Substitutions in a minibinder against an ASCH domain-containing protein

The starting design is an 83-residue helical minibinder that lays its second and third helices against an ASCH domain-containing protein from Chloroflexota. All structures and effects on binding described here come from computation, not experiment.

Target sequence: MSRTKVLWVREPALQAILSGRKRVEVRVGYPNIRRLQRGDVLLLNERYPYRIRDIRVYPSHEALLAHEDPHTIAPHLRPEEVLPALRALYPPEKEALGVYALEIEPIEPSTNSQTDEATQ

Starting binder: QRLLREFLKILREMMRLFQKFLRLFRTGELSSKARKDFRREFKKLQKRYAQLRKKASGKGRVLVDAITFFMREFEDLLDALDD

Backbone model:
């Protein structure tokens, strides 16, 4: 069964996610992050459901940025600001927990649904 | 103006919750049960804020950004202490 976890992001990051520009959220491997699996739902700021499409784990922020596009992580920052921003959130000693790239996608409400039109 | 008062109520309740958390942390009384209780109280506050946030279409952006920042930081702190 997929699970739902609430995650809070700062307002600039939230707007970048909602616009489709930011597709990867970076965290470290605290227990509640380590339990996440592909297909789980992140309820962003108690409002916006996003599905985890993939989870990639790196030994450092540098390793993460060598393999991930910084524009998909923090499109609201200048490129040279991304590494310092990640380190400000999670200092290097926290990298030992694993640096998690949570790739997310919107949960589409646009199923051709199940409205009462089925009788026609 | 009314919306501002409601956001300030959220902030005051966050500060009270954080002060209680710090007291237990400093005295070594922040047990696993106490952390679960804080998460439950914090969750209620997060839900109240999310509902209030729906009403803030443009005005009060600085205050909204600050409260959301604090919500993120406190949640992350609670997650870190589960280690």
């Amino acid at each position: 069964m997929s699970r739902t976890k609430v995650l809070w992001v700062r307002e600039p990051a939230l707007q970048a996610i909602l616009s489709g520009r930011k597709r990867v959220e970076v965290r470290v491997g605290y227990p509640n992050i380590r339990r996440l699996q592909r297909g789980d739902v992140l309820l962003l700021n108690e409002r916006y459901p996003y599905r985890i499409r993939d989870i990639r784990v790196y030994p450092s922020h540098e390793a993460l940025l060598a393999h991930e596009d910084p524009h998909t992580i923090a499109p609201h920052l200048r490129p040279e600001e991304v590494l310092p921003a990640l380190r400000a959130l999670y200092p290097p000693e926290k990298e030992a927990l694993g640096v998690y790239a949570l790739e997310i996608e919107p949960i589409e409400p646009s199923t051709n649904s199940q409205t009462d039109e089925a009788t026609q | 103006q009314r919306l501002l008062r409601e956001f300030l109520k959220i902030l005051r309740e966050m500060m009270r919750l954080f002060q209680k958390f710090l007291r237990l942390f400093r005295t070594g009384e922040l047990s696993s049960k106490a952390r679960k209780d804080f998460r439950r109280e914090f969750k209620k506050l997060q839900k109240r804020y999310a509902q209030l946030r729906k009403k803030a279409s443009g005005k009060g952006r600085v205050l909204v950004d600050a409260i959301t920042f604090f919500m993120r930081e406190f949640e992350d702190l609670l997650d870190a202490l589960d280690d």

On binder helix 2, Q46 and Y49 rest against target W8, while K43 and R53 form salt bridges with target E46 and E11, respectively. Helix 3 runs along target W8 to E11, using T68, F69, M71, R72 and E73. Further along, binder D76 meets target Y90, and binder D79 meets target Y30 and N32.

Every substitution is in the binder and is made on the parent sequence, meaning the best design so far.

1. R39W and K47L alter helix 2, where R39 grazes target N32 and K47 leans on target E46. On a quick pass, the pair seems to hurt predicted binding badly. The binder no longer has a reliable placement. Losing positive charge beside target E46 may contribute, but the two effects cannot be separated.

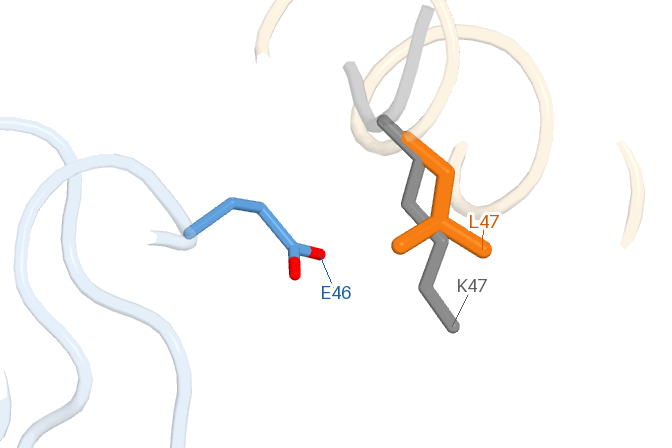
K47L is shown beside target E46, with the old side chain gray, the new one orange and target residues blue. In every panel, a dashed line is a polar contact in that particular model; some don't hold up in repeat predictions, and the text doesn't count them.

2. R53L, K54R, R72I and D83N come together. R53 pairs with target E11, K54 touches target R47, and D83 skims target P31. R72 lies against target W8 and V9 and hydrogen-bonds to target Y90. Predicted affinity afterward is sharply reduced, with no dependable docked structure. Hydrophobic residues at 53 and 72 cannot make the old polar contacts, which is a plausible cause.

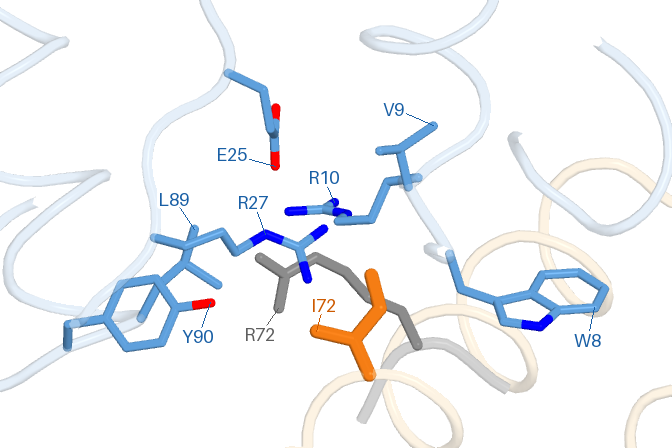
R72I is shown with target W8, V9, R10, E25, R27, L89 and Y90.

3. S32K changes a helix 2 serine that has no consistent target contact. With this substitution, the binder is expected to bind about equally well. The lysine finds no lasting partner either, which probably explains the indifference. It is not carried forward.

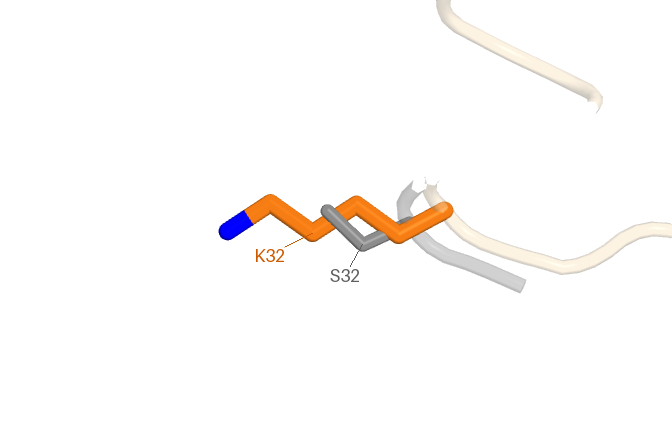
S32K is shown with no target residue near enough to draw.

4. R72E and D83F reverse the charge beside target W8, V9 and Y90 and replace the light contact with target P31. The prediction suggests a heavy cost to binding, and the complex is poorly defined. Binder R72 sits near target R10 and R27, so an acid might look attractive, but nearby like charges seem a poor guide on their own. D83F may share the blame.

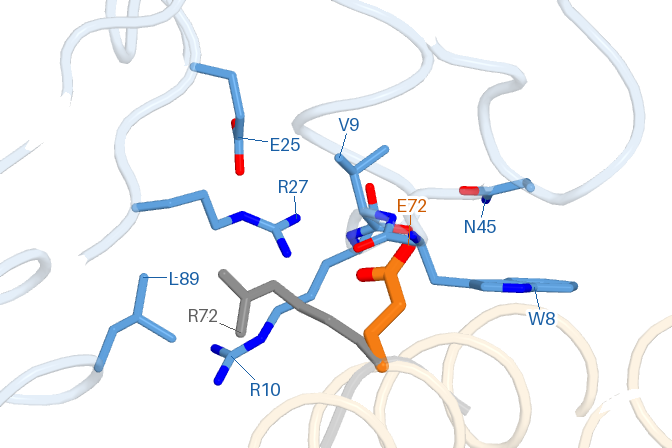
R72E, overlaid on the parent's pose, is shown with target W8, R10, E25 and R27.

5. R72H, E75R, D76L and D83R rework the binder's C-terminal stretch. R72 and D76 both hydrogen-bond to target Y90, E75 brushes target K5 through W8, and D83 skims target P31. Modelled affinity falls steeply, and no clear binding mode emerges. Removing three acids and adding two arginines probably suits this basic surface poorly.

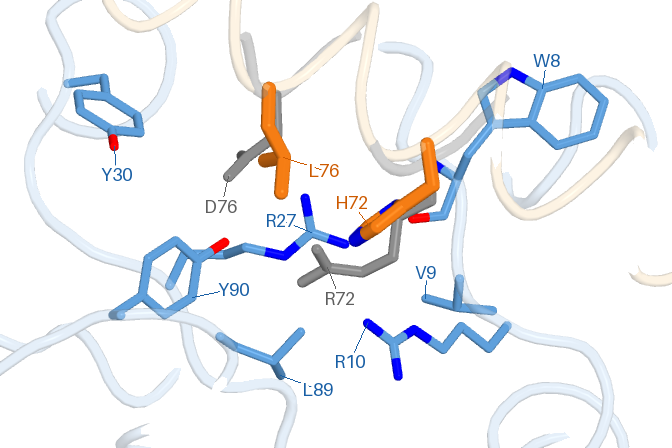
R72H and D76L, overlaid on the parent's pose, are shown with target W8, R10, R27, Y30 and Y90.

6. Q46N and M71F change two residues that lie against target W8. If both are made, the binder is predicted to bind far worse. Its position becomes uncertain. A rigid phenyl ring may fit against the indole less easily than flexible methionine, though the shorter amide could also matter.

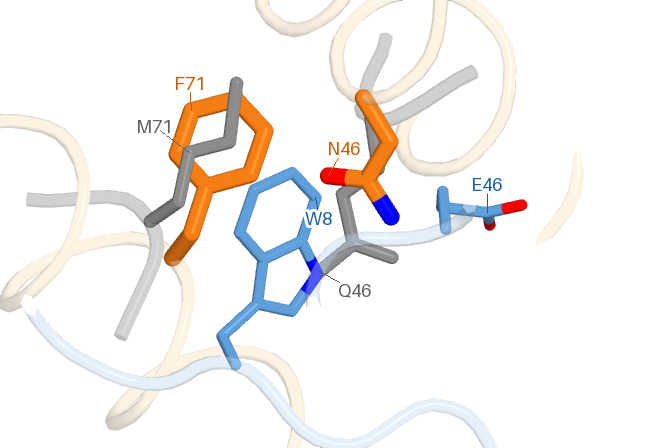
Q46N and M71F are shown with target W8 and E46.

7. K43E and E75K reverse two charges. K43 pairs with target E46, while E75 lightly contacts target K5 through W8. At first look, the swap seems very damaging to computed binding. There is no trustworthy structure to inspect, but binder E43 would face another acid and binder K75 would approach target K5, so either could be repelled.

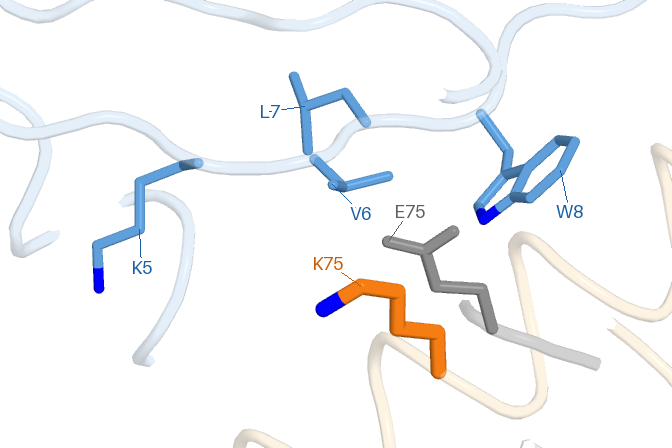
E75K is shown with target K5, V6, L7 and W8.

8. D79N and D83S neutralize two acids. D79 rests against target Y30 and hydrogen-bonds to target N32, while D83 only just reaches target P31. Predicted affinity is greatly reduced, and the docking is unresolved. Asparagine keeps roughly the shape of aspartate and can still hydrogen-bond, which points to lost charge at one or both positions.

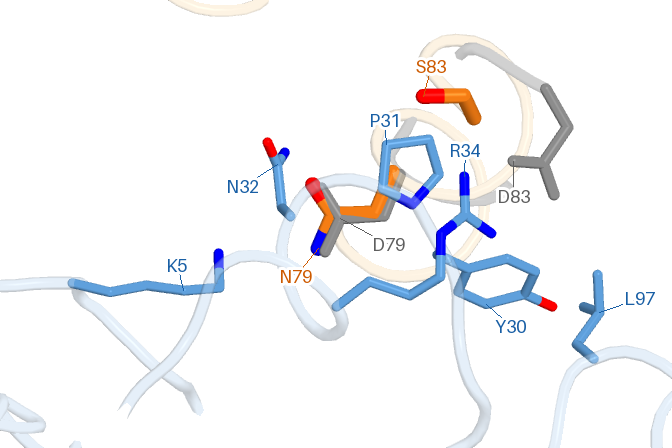
D79N and D83S, overlaid on the parent's pose, are shown with target K5, Y30, P31 and N32.

9. K47Y, R72I, E75W and D83S replace four charged residues. K47 contacts target E46, R72 contacts target W8, V9 and Y90, and the two acids make only glancing contacts. With these changes the binder should bind far worse, according to the prediction, and it finds no convincing placement. Added hydrophobic bulk apparently cannot stand in for the polar groups removed. The starting design remains the parent sequence.

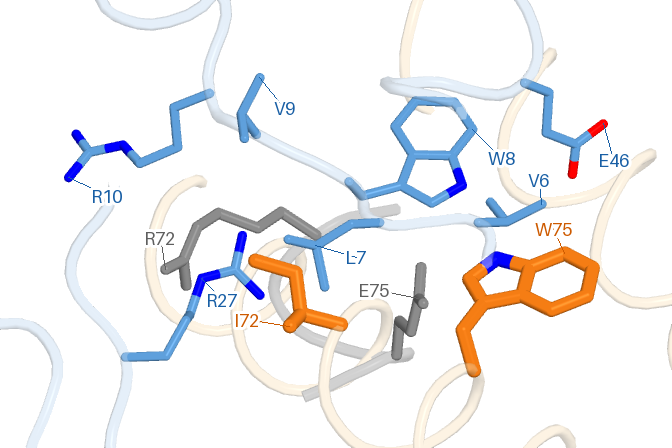
R72I and E75W are shown with target L7, W8, V9, R10 and R27.

10. D65Y replaces a helix 3 aspartate that sits against target E11, acid beside acid. On a quick pass, it seems to help predicted binding. The tyrosine keeps contact with target E11 and also reaches target P12. It likely relieves repulsion while offering the proline an aromatic surface. This design becomes the parent sequence.

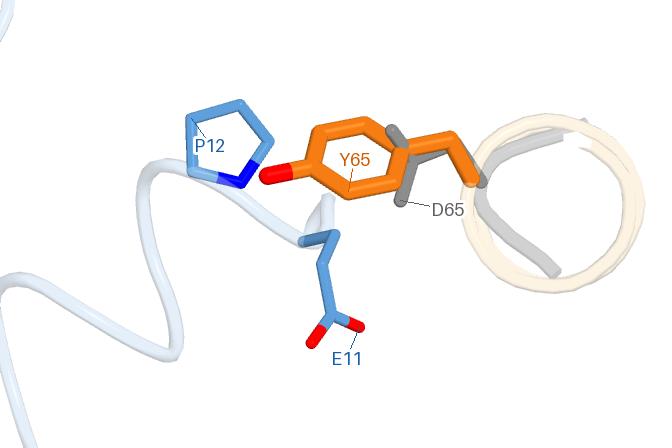
D65Y is shown with target E11 and P12.

11. Q46G and A80E change residues lying against target W8 and Y30, respectively. Computed affinity improves, and both are carried forward. E80 retains the target Y30 contact and adds a salt bridge to target K94. G46 makes little contact, but binder F42 now meets target W8 and binder A50 meets target E46. Binder T68 gains a hydrogen bond to the target E11 backbone while leaving target W8, and binder R72 leaves target V9. The gain could come from the new charge pair, the resettled helices or both.

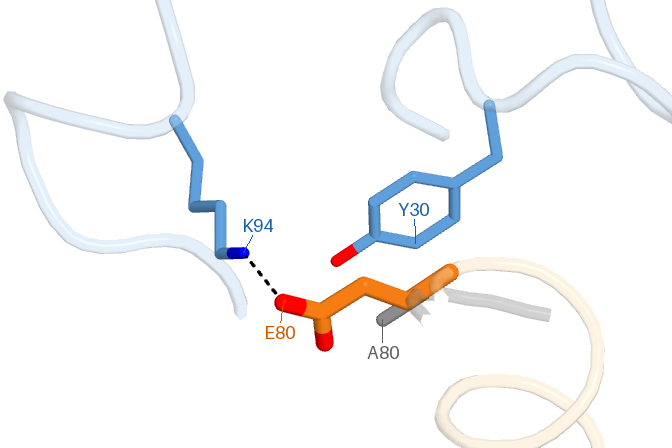
A80E is shown with target Y30 and K94.

12. K54S, R72N, E75I and D79K change the contact with target R47 and a polar network. In the current parent sequence, binder R72, E75 and D79 form salt bridges with target E25, R27 and K5, respectively. If these substitutions are made, binding is expected to be much weaker. No stable arrangement is predicted, plausibly because those bridges are removed and a lysine would face target K5.

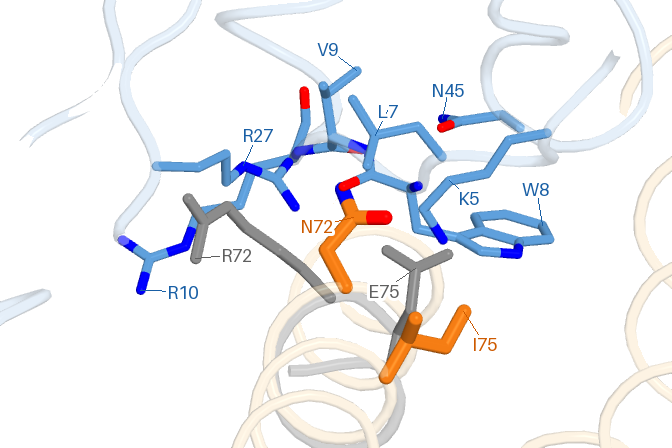
R72N and E75I, overlaid on the parent's pose, are shown with target K5, L7, W8, R10 and R27.

13. D76F replaces a helix 3 acid that pairs with target R27 and hydrogen-bonds to target Y90. This alone seems to hurt modelled binding severely, leaving the binder's position in doubt. Phenylalanine can make neither interaction, so the site appears to need a carboxylate despite the aromatic residues around it.

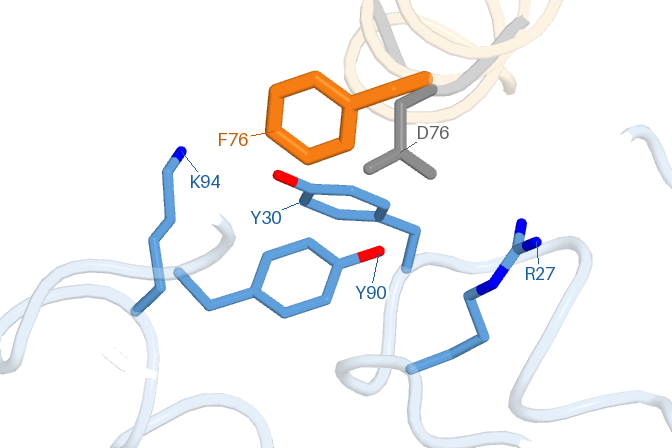
D76F, overlaid on the parent's pose, is shown with target R27, Y30, Y90 and K94.

14. D79T replaces the acid that bridges to target K5 and contacts target Y30 and N32. Predicted affinity drops a long way. Threonine still hydrogen-bonds to target N32 but loses the other two partners. Binder D76 picks up target Y30, yet binder K43 and K47 lose target E46, and binder Y65 loses target P12. These distant losses suggest that D79 helps hold the whole binder in position.

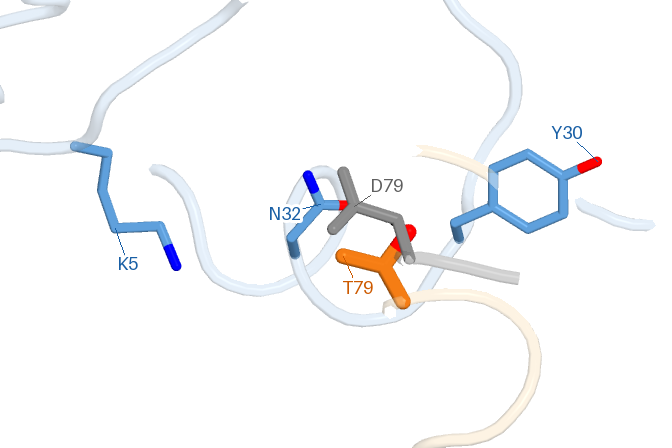
D79T is shown with target K5, Y30 and N32.

15. K54P, V64I, E75N and L81V come together. K54 touches target R47, V64 touches target E11, and L81 has no regular partner. E75 contacts target L7, hydrogen-bonds to the target W8 backbone and pairs with target R27. With all four made, the binder is predicted to bind better, and this becomes the parent sequence. P54 and I64 keep the old contacts, and V81 grazes target N32. N75 gives up the salt bridge and target L7 but preserves the backbone hydrogen bond. The contacts do not clearly explain the gain.

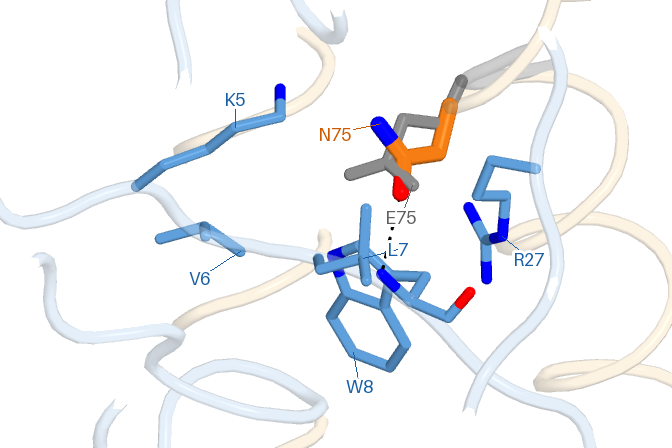
E75N is shown with target K5, V6, L7, W8 and R27.

16. K43M, P54E, D79S and E80D affect both helices. K43, D79 and E80 pair with target E46, K5 and K94, respectively, and P54 touches target R47. The set seems to weaken predicted binding considerably. E54 and D80 keep their partners, but M43 hardly reaches target E46, and S79 loses target K5 and I33. Binder N75 also loses its hydrogen bond to the target backbone. The missing salt bridges are likely contributors.

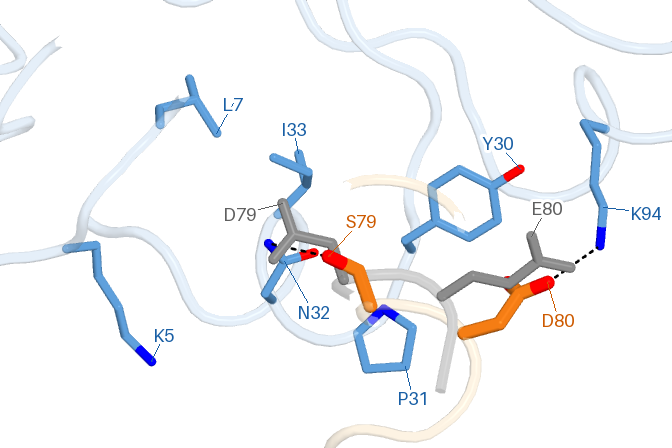
D79S and E80D are shown with target K5, Y30, N32, I33 and K94.

17. P54L replaces the helix 2 proline beside target R47. Expected affinity is essentially unchanged, so the parent sequence keeps proline. Leucine makes the same contact, although binder A50 slips off target E46. Proline itself therefore seems unnecessary here.

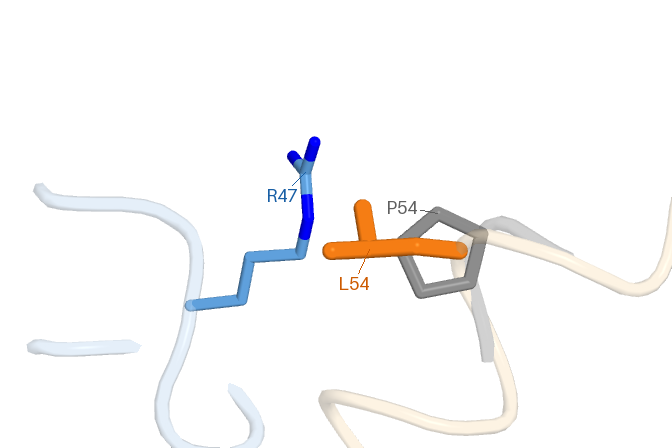
P54L is shown with target R47.

18. D82S replaces an acid in the binder's tail that forms a salt bridge with target R35. If it is made, the binder is predicted to bind far worse, and the complex cannot be modelled with any certainty. Serine cannot supply the charge, so this peripheral-looking pair probably anchors the tail. D82 stays.

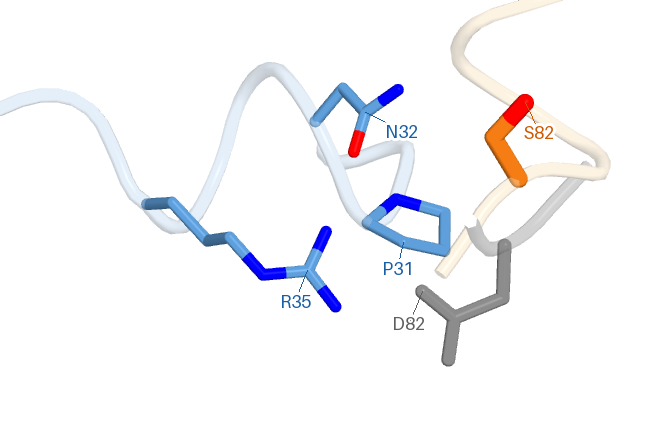
D82S, overlaid on the parent's pose, is shown with target P31, N32 and R35.

The best overall is design 15, which carries Q46G, K54P, V64I, D65Y, E75N, A80E and L81V. It is predicted to bind far better than the start, and its interface is modelled with confidence.

Final binder: QRLLREFLKILREMMRLFQKFLRLFRTGELSSKARKDFRREFKKLGKRYAQLRPKASGKGRVLIYAITFFMREFNDLLDEVDD

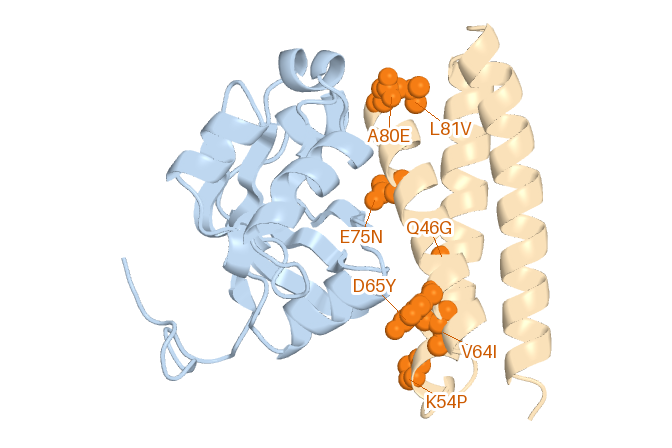
The whole final complex is shown with the target pale blue, the binder pale orange and side chains that differ from the start as orange spheres.

The predictions chiefly favor an acidic end to helix 3 and the tail, with binder D76, D79, E80 and D82 facing target R27, K5, K94 and R35, respectively. Single substitutions support the aspartates at 76, 79 and 82, whereas E80 improves the prediction only as part of a pair. Beside target E11 and P12, tyrosine is favored over aspartate at binder position 65.

Around target W8, the best model places binder F42, Y49 and M71, with a small residue at 46 and a backbone hydrogen-bond partner such as asparagine at 75. It also keeps basic side chains at binder 43, 53 and 72 for target E46, E11 and E25, though the evidence there comes from combined substitutions. Binder positions 32 and 54 show some tolerance.

The predictions argue against neutralizing the anchoring aspartates, placing an acid against target E11 or E46, or trading the polar contacts of binder R72 and D76 for hydrophobic bulk.